# Side-chain preferences of a minibinder against hydrogenase 2 maturation protease

Target, a bacterial hydrogenase 2 maturation protease: MTSMLVAGVGNVFLGDDGFGVEVVRRLHERRTDAWPPNVRVIDYGIRGIDLYYTLLDGVDLAILVDATHRDGPPGTLYIVEPSTKNNNDGFEGDASPVLLSPHDLDPAKVLQAVQAMGGEVGRIVLIGCEPESLGTEDGQEGRMGLSAPVAVAVDKAVDTIETMIESMQAQTTSVNAGCVSQDHWRA

Starting minibinder, 67 residues: SFDNDYDYVMLLIAPLDEKDEDGNPVYRIDVILRNEEGETKHKVYIAKNDRELRRILRRLFRRYINR

In silico complex, binder last:
């Protein structure tokens, strides 16, 4: 049975940086049944080191959810599966071995550190959202709550993640059938 | 072939200013694919409402992410 982690990260006191945490909160809020035993949906908040150790233990699919600056319009949702070679553009620019600081909150850095230590994560999907505001404009110290475009993006990220979970559960069920003439999902 | 040799997949799902009849945004979806040789493909989809967005994302996920 495929093990799956959905990890939300971010600081809820810095406006849209709370995107990943809010996605996880909404996934739990919408769920009427327990998650399947092979699925963990965890709010890591700012605890990057906890995420690091969870990934180091190994998982077949990791979905990492965070606010991400990629110069798109606010509320743009990014869904990225990086290369299997680990040295591609999703993590470009860091040629040196990665030592994870206890304060690192960036999922891409956490993943680099896991891979550098020989941990194996089967498949990785990064889900990001372009922030509009962290609530630090004009010298402010932050705020709780998401901007309107990012709040809308939460619903789409939740829908996407639920679809991923449902798809992975359906693949597990169809593998034990033994007949190939059924309506198999195309890869 | 290029369709099976991606080493990077990126979906961008951006709300547009246009709204559907229920007040939800129309979405643009960009699919960016790259192989190990650095060759890229760029595909664009428009989802006119939330149901179409879910359908397109489900298909793209199955084709490019959960393959």
């Amino acid at each position: 049975m495929t093990s799956m982690l959905v990890a939300g990260v971010g600081n809820v006191f810095l406006g849209d940086d709370g995107f990943g945490v809010e996605v996880v909160r909404r996934l739990h809020e919408r769920r009427t049944d327990a998650w399947p035993p092979n699925v963990r949906v965890i709010d890591y908040g700012i605890r990057g080191i906890d995420l690091y150790y969870t990934l180091l233990d190994g998982v077949d699919l990791a979905i990492l959810v965070d606010a991400t600056h990629r110069d798109g319009p606010p509320g743009t949702l990014y869904i990225v599966e990086p290369s299997t070679k680990n040295n591609n553009d999703g993590f470009e620019g860091d040629a040196s071995p990665v030592l994870l600081s206890p304060h690192d909150l960036d999922p891409a850095k956490v993943l680099q550190a896991v891979q550098a230590m020989g941990g194996e994560v089967g498949r990785i999907v990064l889900i990001g959202c372009e922030p509009e505001s962290l609530g630090t404009e004009d010298g402010q110290e932050g705020r709780m709550g998401l901007s309107a475009p990012v709040a809308v993006a939460v619903d789409k990220a939740v829908d996407t993640i639920e679809t991923m979970i449902e798809s992975m559960q359906a693949q597990t069920t169809s593998v034990n059938a033994g007949c190939v003439s059924q309506d198999h999902w195309r890869a | 072939s290029f369709d099976n040799d991606y080493d990077y997949v990126m979906l961008l799902i951006a709300p547009l200013d246009e709204k559907d009849e229920d007040g939800n945004p129309v979405y643009r979806i960009d699919v960016i694919l790259r192989n190990e040789e650095g060759e890229t493909k760029h595909k664009v989809y428009i989802a006119k409402n939330d149901r179409e967005l879910r359908r397109i994302l489900r298909r793209l996920f199955r084709r490019y992410i959960n393959r």

The site combines a target strand, G75 to E81, with nearby loops and a helix that presents K156, D159, T160, T163, M164 and S167. The binder's first strand pairs with the target strand through backbone hydrogen bonds, while its helix lies against the target helix. None of these binders has been made or assayed, so all structures and outcomes are computed.

Mutations are always in the binder. Each variant is compared with the parent sequence, the best design up to that point.

## The paired strand and the C-terminal loop

The first variant combines V to A at position 9, L to F at 12, A to D at 14 and N to Y at 66, and is predicted to bind far worse. In the parent, V9 pairs with target E81, L12 rests on target Y78, and N66 hydrogen-bonds to target R123 and S167. The variant has no reliable placement, so the loss cannot be assigned to one mutation.

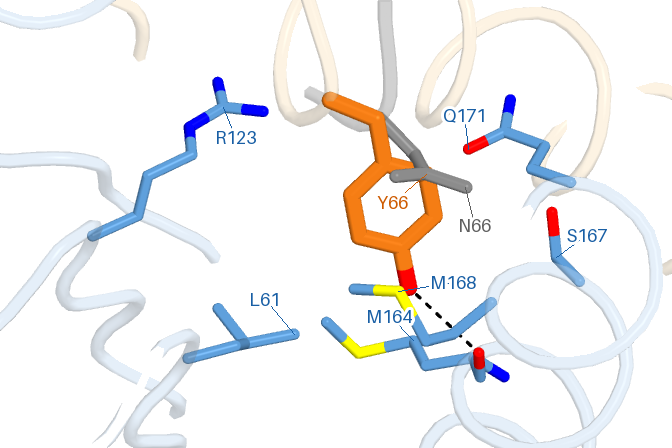
N to Y at position 66 near target R123, M164 and S167, with the old side chain gray, the new one orange and target residues blue. Only one of the repeated predictions is pictured each time, with dashes for its possible hydrogen bonds; a bond that most other predictions lack is treated as absent in the text.

With D to S at position 7, L to G at 11, L to F at 12 and I to V at 65, the design is predicted to bind worse. Its binding mode is uncertain. Parent L11 meets target I79 through both backbone and side chain, and glycine, a poor strand former, may weaken that pairing, though the other mutations could also contribute.

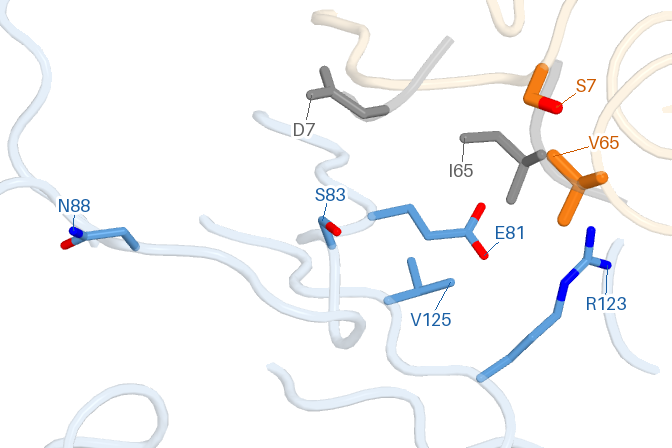
I to V at position 65 and D to S at 7, with target E81, S83 and R123.

I to F at position 13 is predicted to bind worse. The isoleucine hydrogen-bonds to the backbone of target L77 and nestles against target L77 and I79. No dependable complex emerges with phenylalanine, whose ring may be too large for this space.

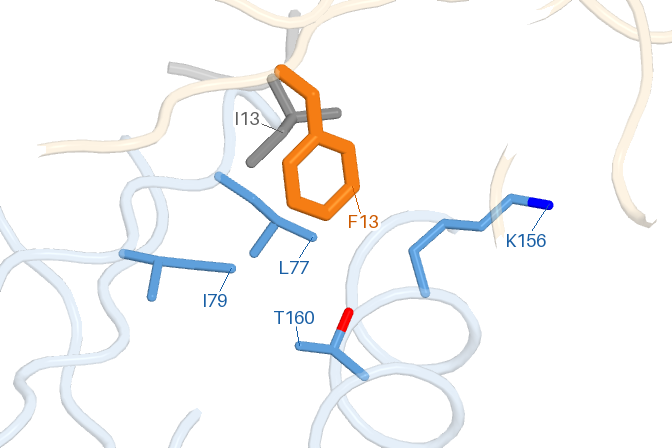
I to F at position 13, with target L77, I79, K156 and T160.

Much worse binding is predicted for M to Y at position 10, D to S at 50 and I to L at 65 together. The variant cannot be placed with confidence. It replaces a flexible methionine lying across target R70, Y78 and V80 with a rigid ring, and removes the charge that pairs with target K156.

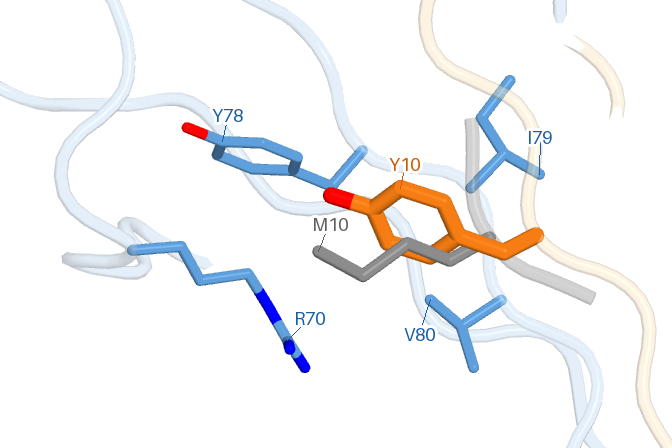
M to Y at position 10, with target R70, Y78 and V80.

I to L at position 65 alone is predicted to bind better and enters the parent sequence. Leucine keeps the contact with target E81 and the backbone hydrogen bond to target R123, while binder F61 gains a contact with target T163. The different branching may let the helix end settle more closely. The previous variant's loss therefore probably comes from position 10, position 50 or both.

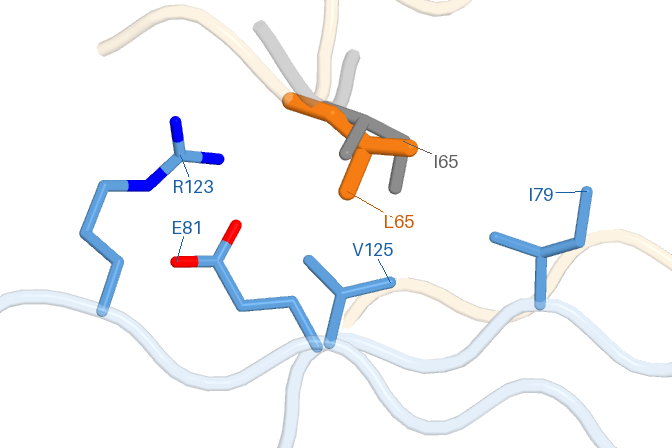
I to L at position 65, with target I79, E81, R123 and V125.

For I to T at position 13, predicted binding is far worse, and no clear binding mode remains. Threonine keeps the branched shape that suits a strand, but it is smaller and carries a hydroxyl, probably a poor match for the nonpolar target L77 and I79.

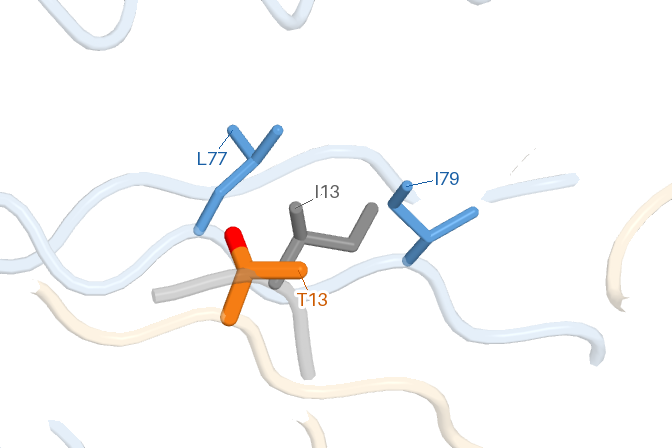
I to T at position 13, beside target L77 and I79.

The variant with I to K at position 13, D to E at 50 and R to T at 67 is predicted to bind far worse. Its placement is unreliable. Lysine brings a charge to the same nonpolar patch, glutamate lengthens the partner of target K156, and threonine cannot replace the salt bridge from R67 to target E81. Any of these could contribute.

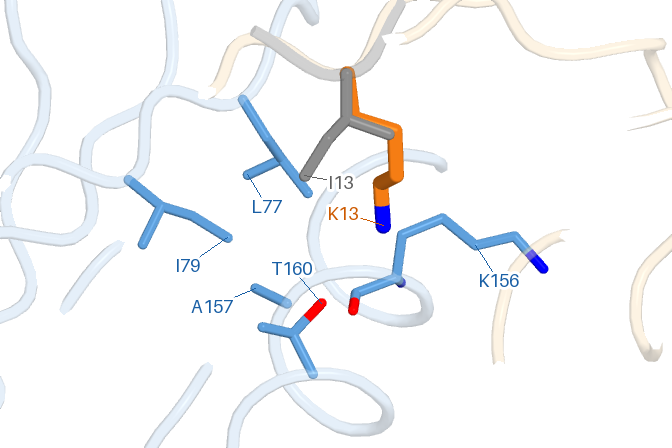
I to K at position 13, laid onto the parent's pose, with target L77, I79 and K156.

## The far end of the strand and its neighbor

A to T at position 14 is predicted to bind better and is carried forward. Alanine contacts target T76, whereas threonine reaches target P73. Its extra reach and its preference for strand geometry are both plausible reasons for the gain.

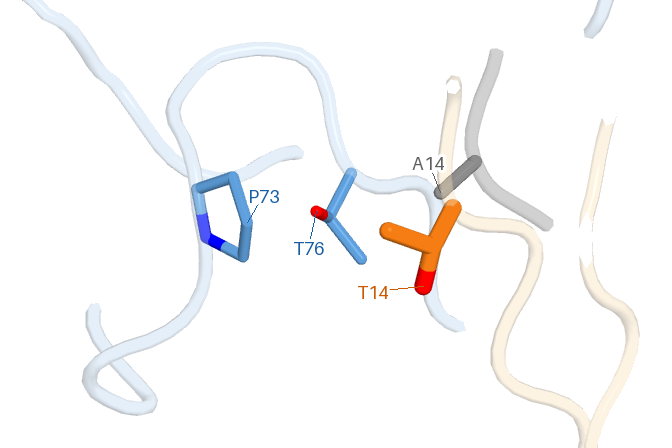
A to T at position 14, with target P73 and T76.

Y to R at position 27, on the binder's second strand, is predicted to bind worse. Tyrosine lies against target K156, but arginine only grazes that residue and target G75 and V152. Binder P15 gains a contact with target T76, while binder R54 loses its salt bridge to target D159. In this parent, the ring seems a better neighbor for lysine than another positive charge.

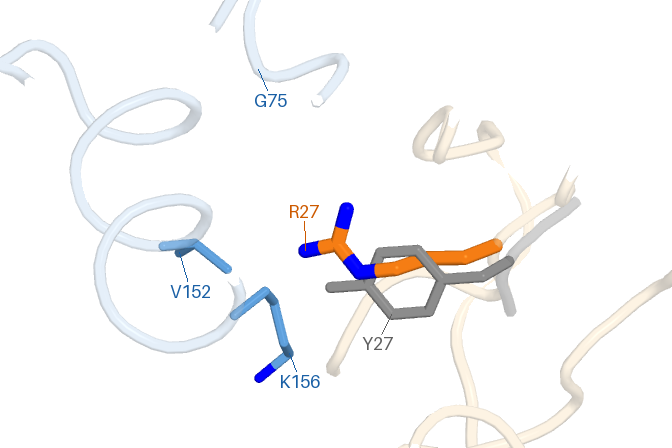
Y to R at position 27, with target G75, V152 and K156.

After P to T at position 15, the design is predicted to bind much worse. Proline sits against target G75, whereas threonine makes no lasting contact, and binder I13 loses its contact with target I79. The proline ring may both fit against the glycine and hold this end of the strand in place.

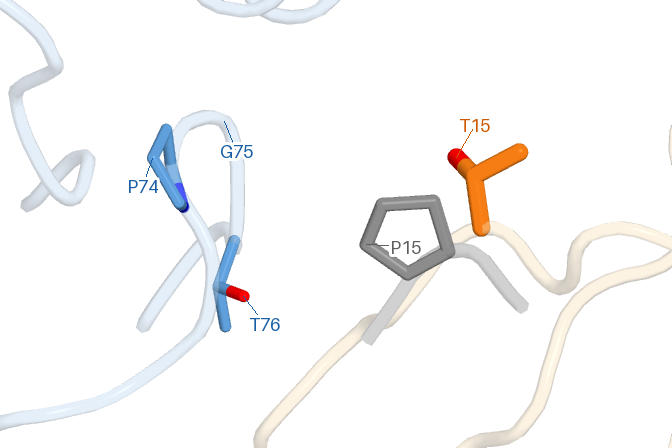
P to T at position 15, with target P74, G75 and T76.

## The strand and the N-terminal loop

Y to S at position 8, V to I at 9 and L to I at 11 are together predicted to bind better, and all three are kept. Position 8 moves from target V80 and P82 to P82 and S83. I9 adds side-chain contact with target E81, and I11 retains only the backbone bond to target I79.

Elsewhere, binder E36 gains contact with target K85, but binder D7, I13 and R67 lose interactions with target S83, I79 and E81, respectively. These mixed changes do not clearly explain the gain, although isoleucine generally favors strands.

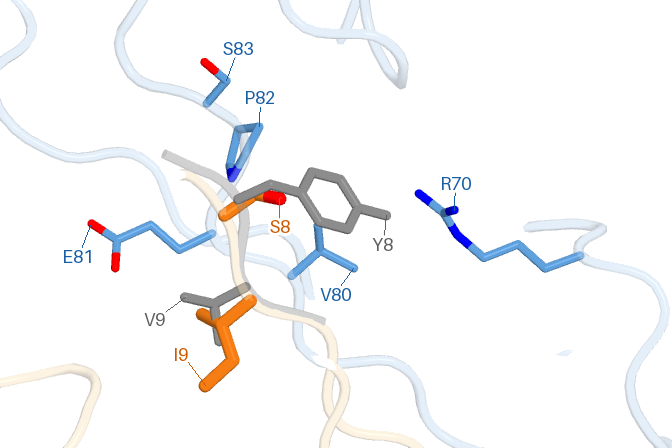
Y to S at position 8 and V to I at 9, with target V80, E81, P82 and S83.

F to L at position 2 leaves predicted binding about the same, and the parent stands. Neither side chain engages the target consistently.

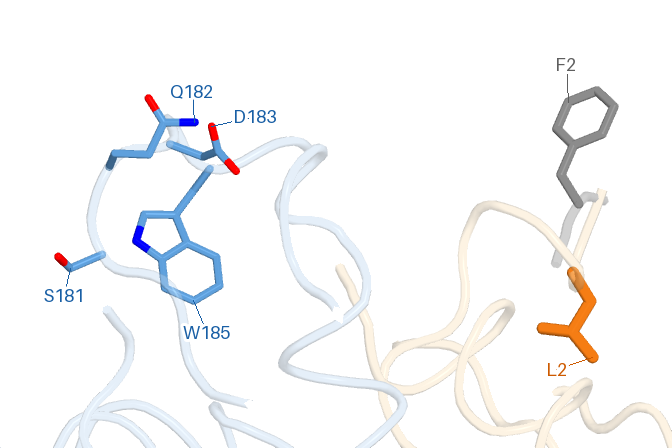
F to L at position 2, with target S181, Q182, D183 and W185.

Combining F to N at position 2, I to N at 11 and R to E at 63 gives far worse predicted binding. The complex is poorly defined. Of these positions, only 11 has a persistent contact in the parent, the backbone bond to target I79. Asparagine is polar and a weak strand former, making it the likeliest cause, though it is not isolated.

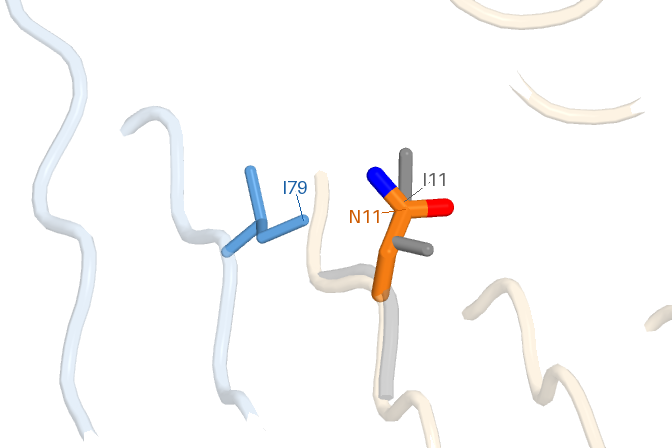
I to N at position 11, beside target I79.

## The strand, the helix and their flanking loops

The variant with I to V at position 13, L to F at 57 and L to Y at 65 is predicted to bind worse. V13 keeps its contacts with target L77, F57 reaches target I79 and T160, and Y65 adds side-chain contacts with target R123, V125 and M164. However, the binder sits differently and its F61 loses target I79. The larger rings may displace the helix, so added contacts need not mean a better fit.

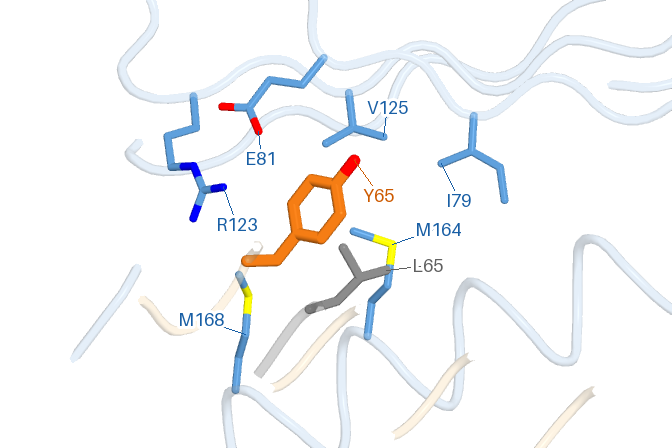
L to Y at position 65, with target E81, R123, V125 and M164.

S to G at position 8 makes little difference to predicted binding and is not kept. Serine contacts target P82 and S83, while glycine only skims target E81 and S83. Binder D7 regains its backbone bond to target S83 and binder R58 loses target T163, so the changes may cancel.

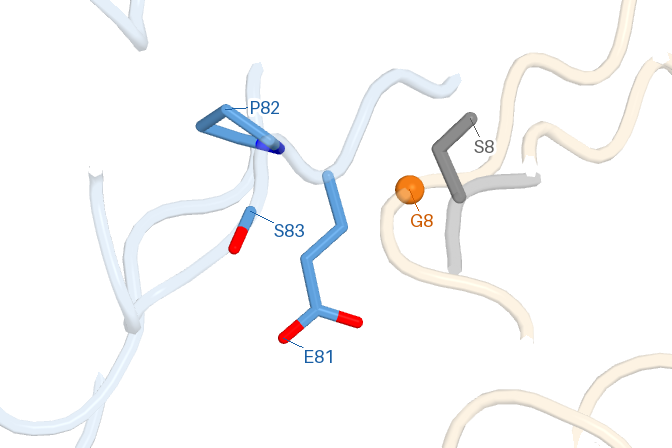
S to G at position 8, with target E81, P82 and S83.

With D to P at position 5, predicted binding is essentially unchanged, so aspartate stays. Neither residue has a stable target contact. Binder R67 recovers its salt bridge to target E81 but also nears the positive target R123, and binder E36 loses its close contact with target K85.

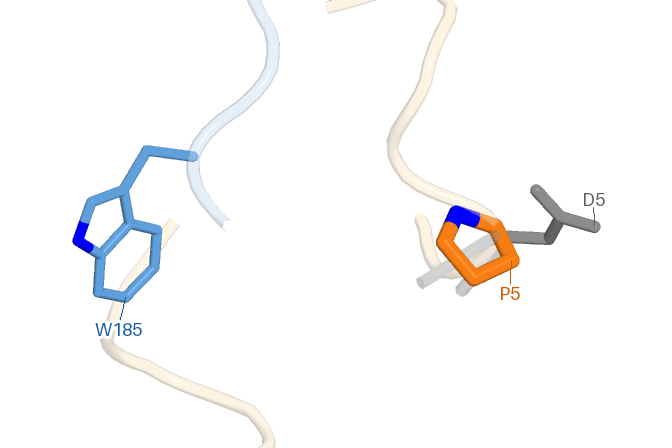
D to P at position 5, with target W185.

L to A at position 12 is predicted to bind better and joins the parent sequence. Both residues touch target Y78, so the contacts do not explain the gain. A small side chain may let the strands sit together more easily. That would fit the two losing variants with phenylalanine here, although both carry other mutations.

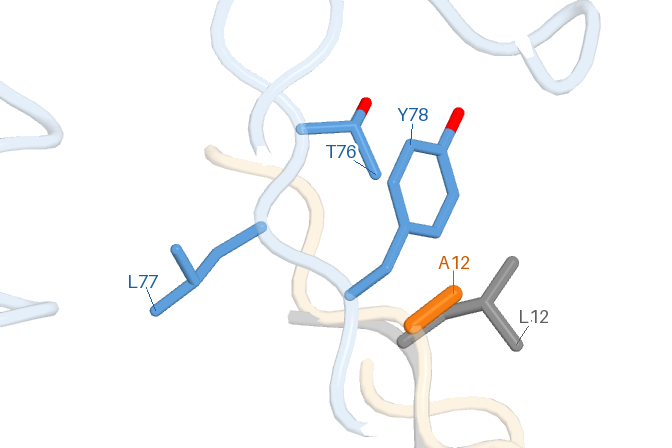
L to A at position 12, with target T76, L77 and Y78.

F to I at position 2, Y to R at 27, E to K at 37 and F to A at 61 are together predicted to bind better, and all are retained. Positions 2 and 37 remain without persistent contacts, and R27 gives up target K156, only brushing V152. F61 spans target I79, T160, T163 and M164, whereas A61 touches only T163.

The binder repositions, bringing its P15 against target T76 and its N66 against target S167, with a hydrogen bond to target Q171. Removing the ring at 61 may permit this, but no mutation can be credited separately. Arginine at 27, unfavorable alone in an earlier parent, may simply be tolerated here.

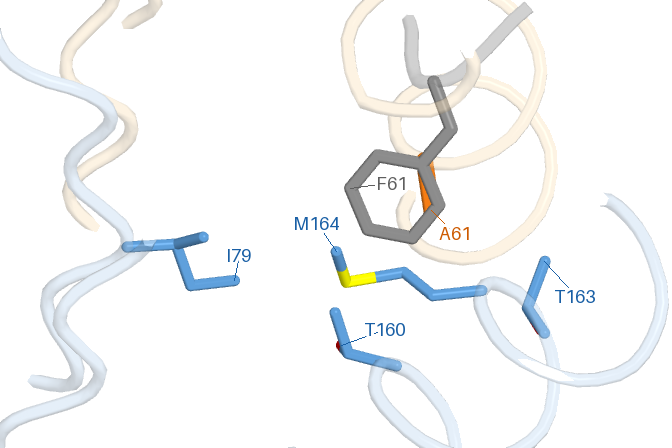
F to A at position 61, with target I79, T160, T163 and M164.

## What the target favors

This last variant is the best overall, with a confidently modelled interface, and is predicted to bind far better than the starting design.

Final sequence: SIDNDYDSIMIAITPLDEKDEDGNPVRRIDVILRNEKGETKHKVYIAKNDRELRRILRRLARRYLNR

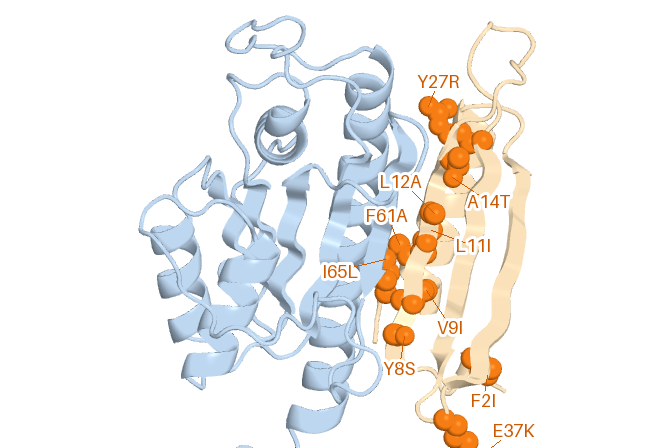
The final complex, with the target pale blue, the binder pale orange and side chains that differ from the start as orange spheres.

The predictions favor a binder strand whose positions 9, 11 and 13 hydrogen-bond to the backbones of target E81, I79 and L77. Isoleucine occupies all three, with the clearest support at 13, where both a larger ring and a smaller polar residue fare worse. Alanine at 12 suits target Y78, threonine at 14 reaches target P73, and proline at 15 is favored against target G75. Methionine at 10 covers target R70, Y78 and V80, though it is never varied alone.

Along the target helix, the best design keeps salt bridges from binder D50 to target K156 and from binder R54 to target D159. Leucine is favored over isoleucine at 65, near target R123 and M164, while alanine at 61 has support only in combination. The substitutions tried alone at 2, 5 and 8 matter little.

The predictions argue against polar or bulky residues at 13 and against losing the proline at 15. Less certainly, they disfavor glycine or asparagine at 11 and added aromatic bulk at 10, 12, 57 or 65.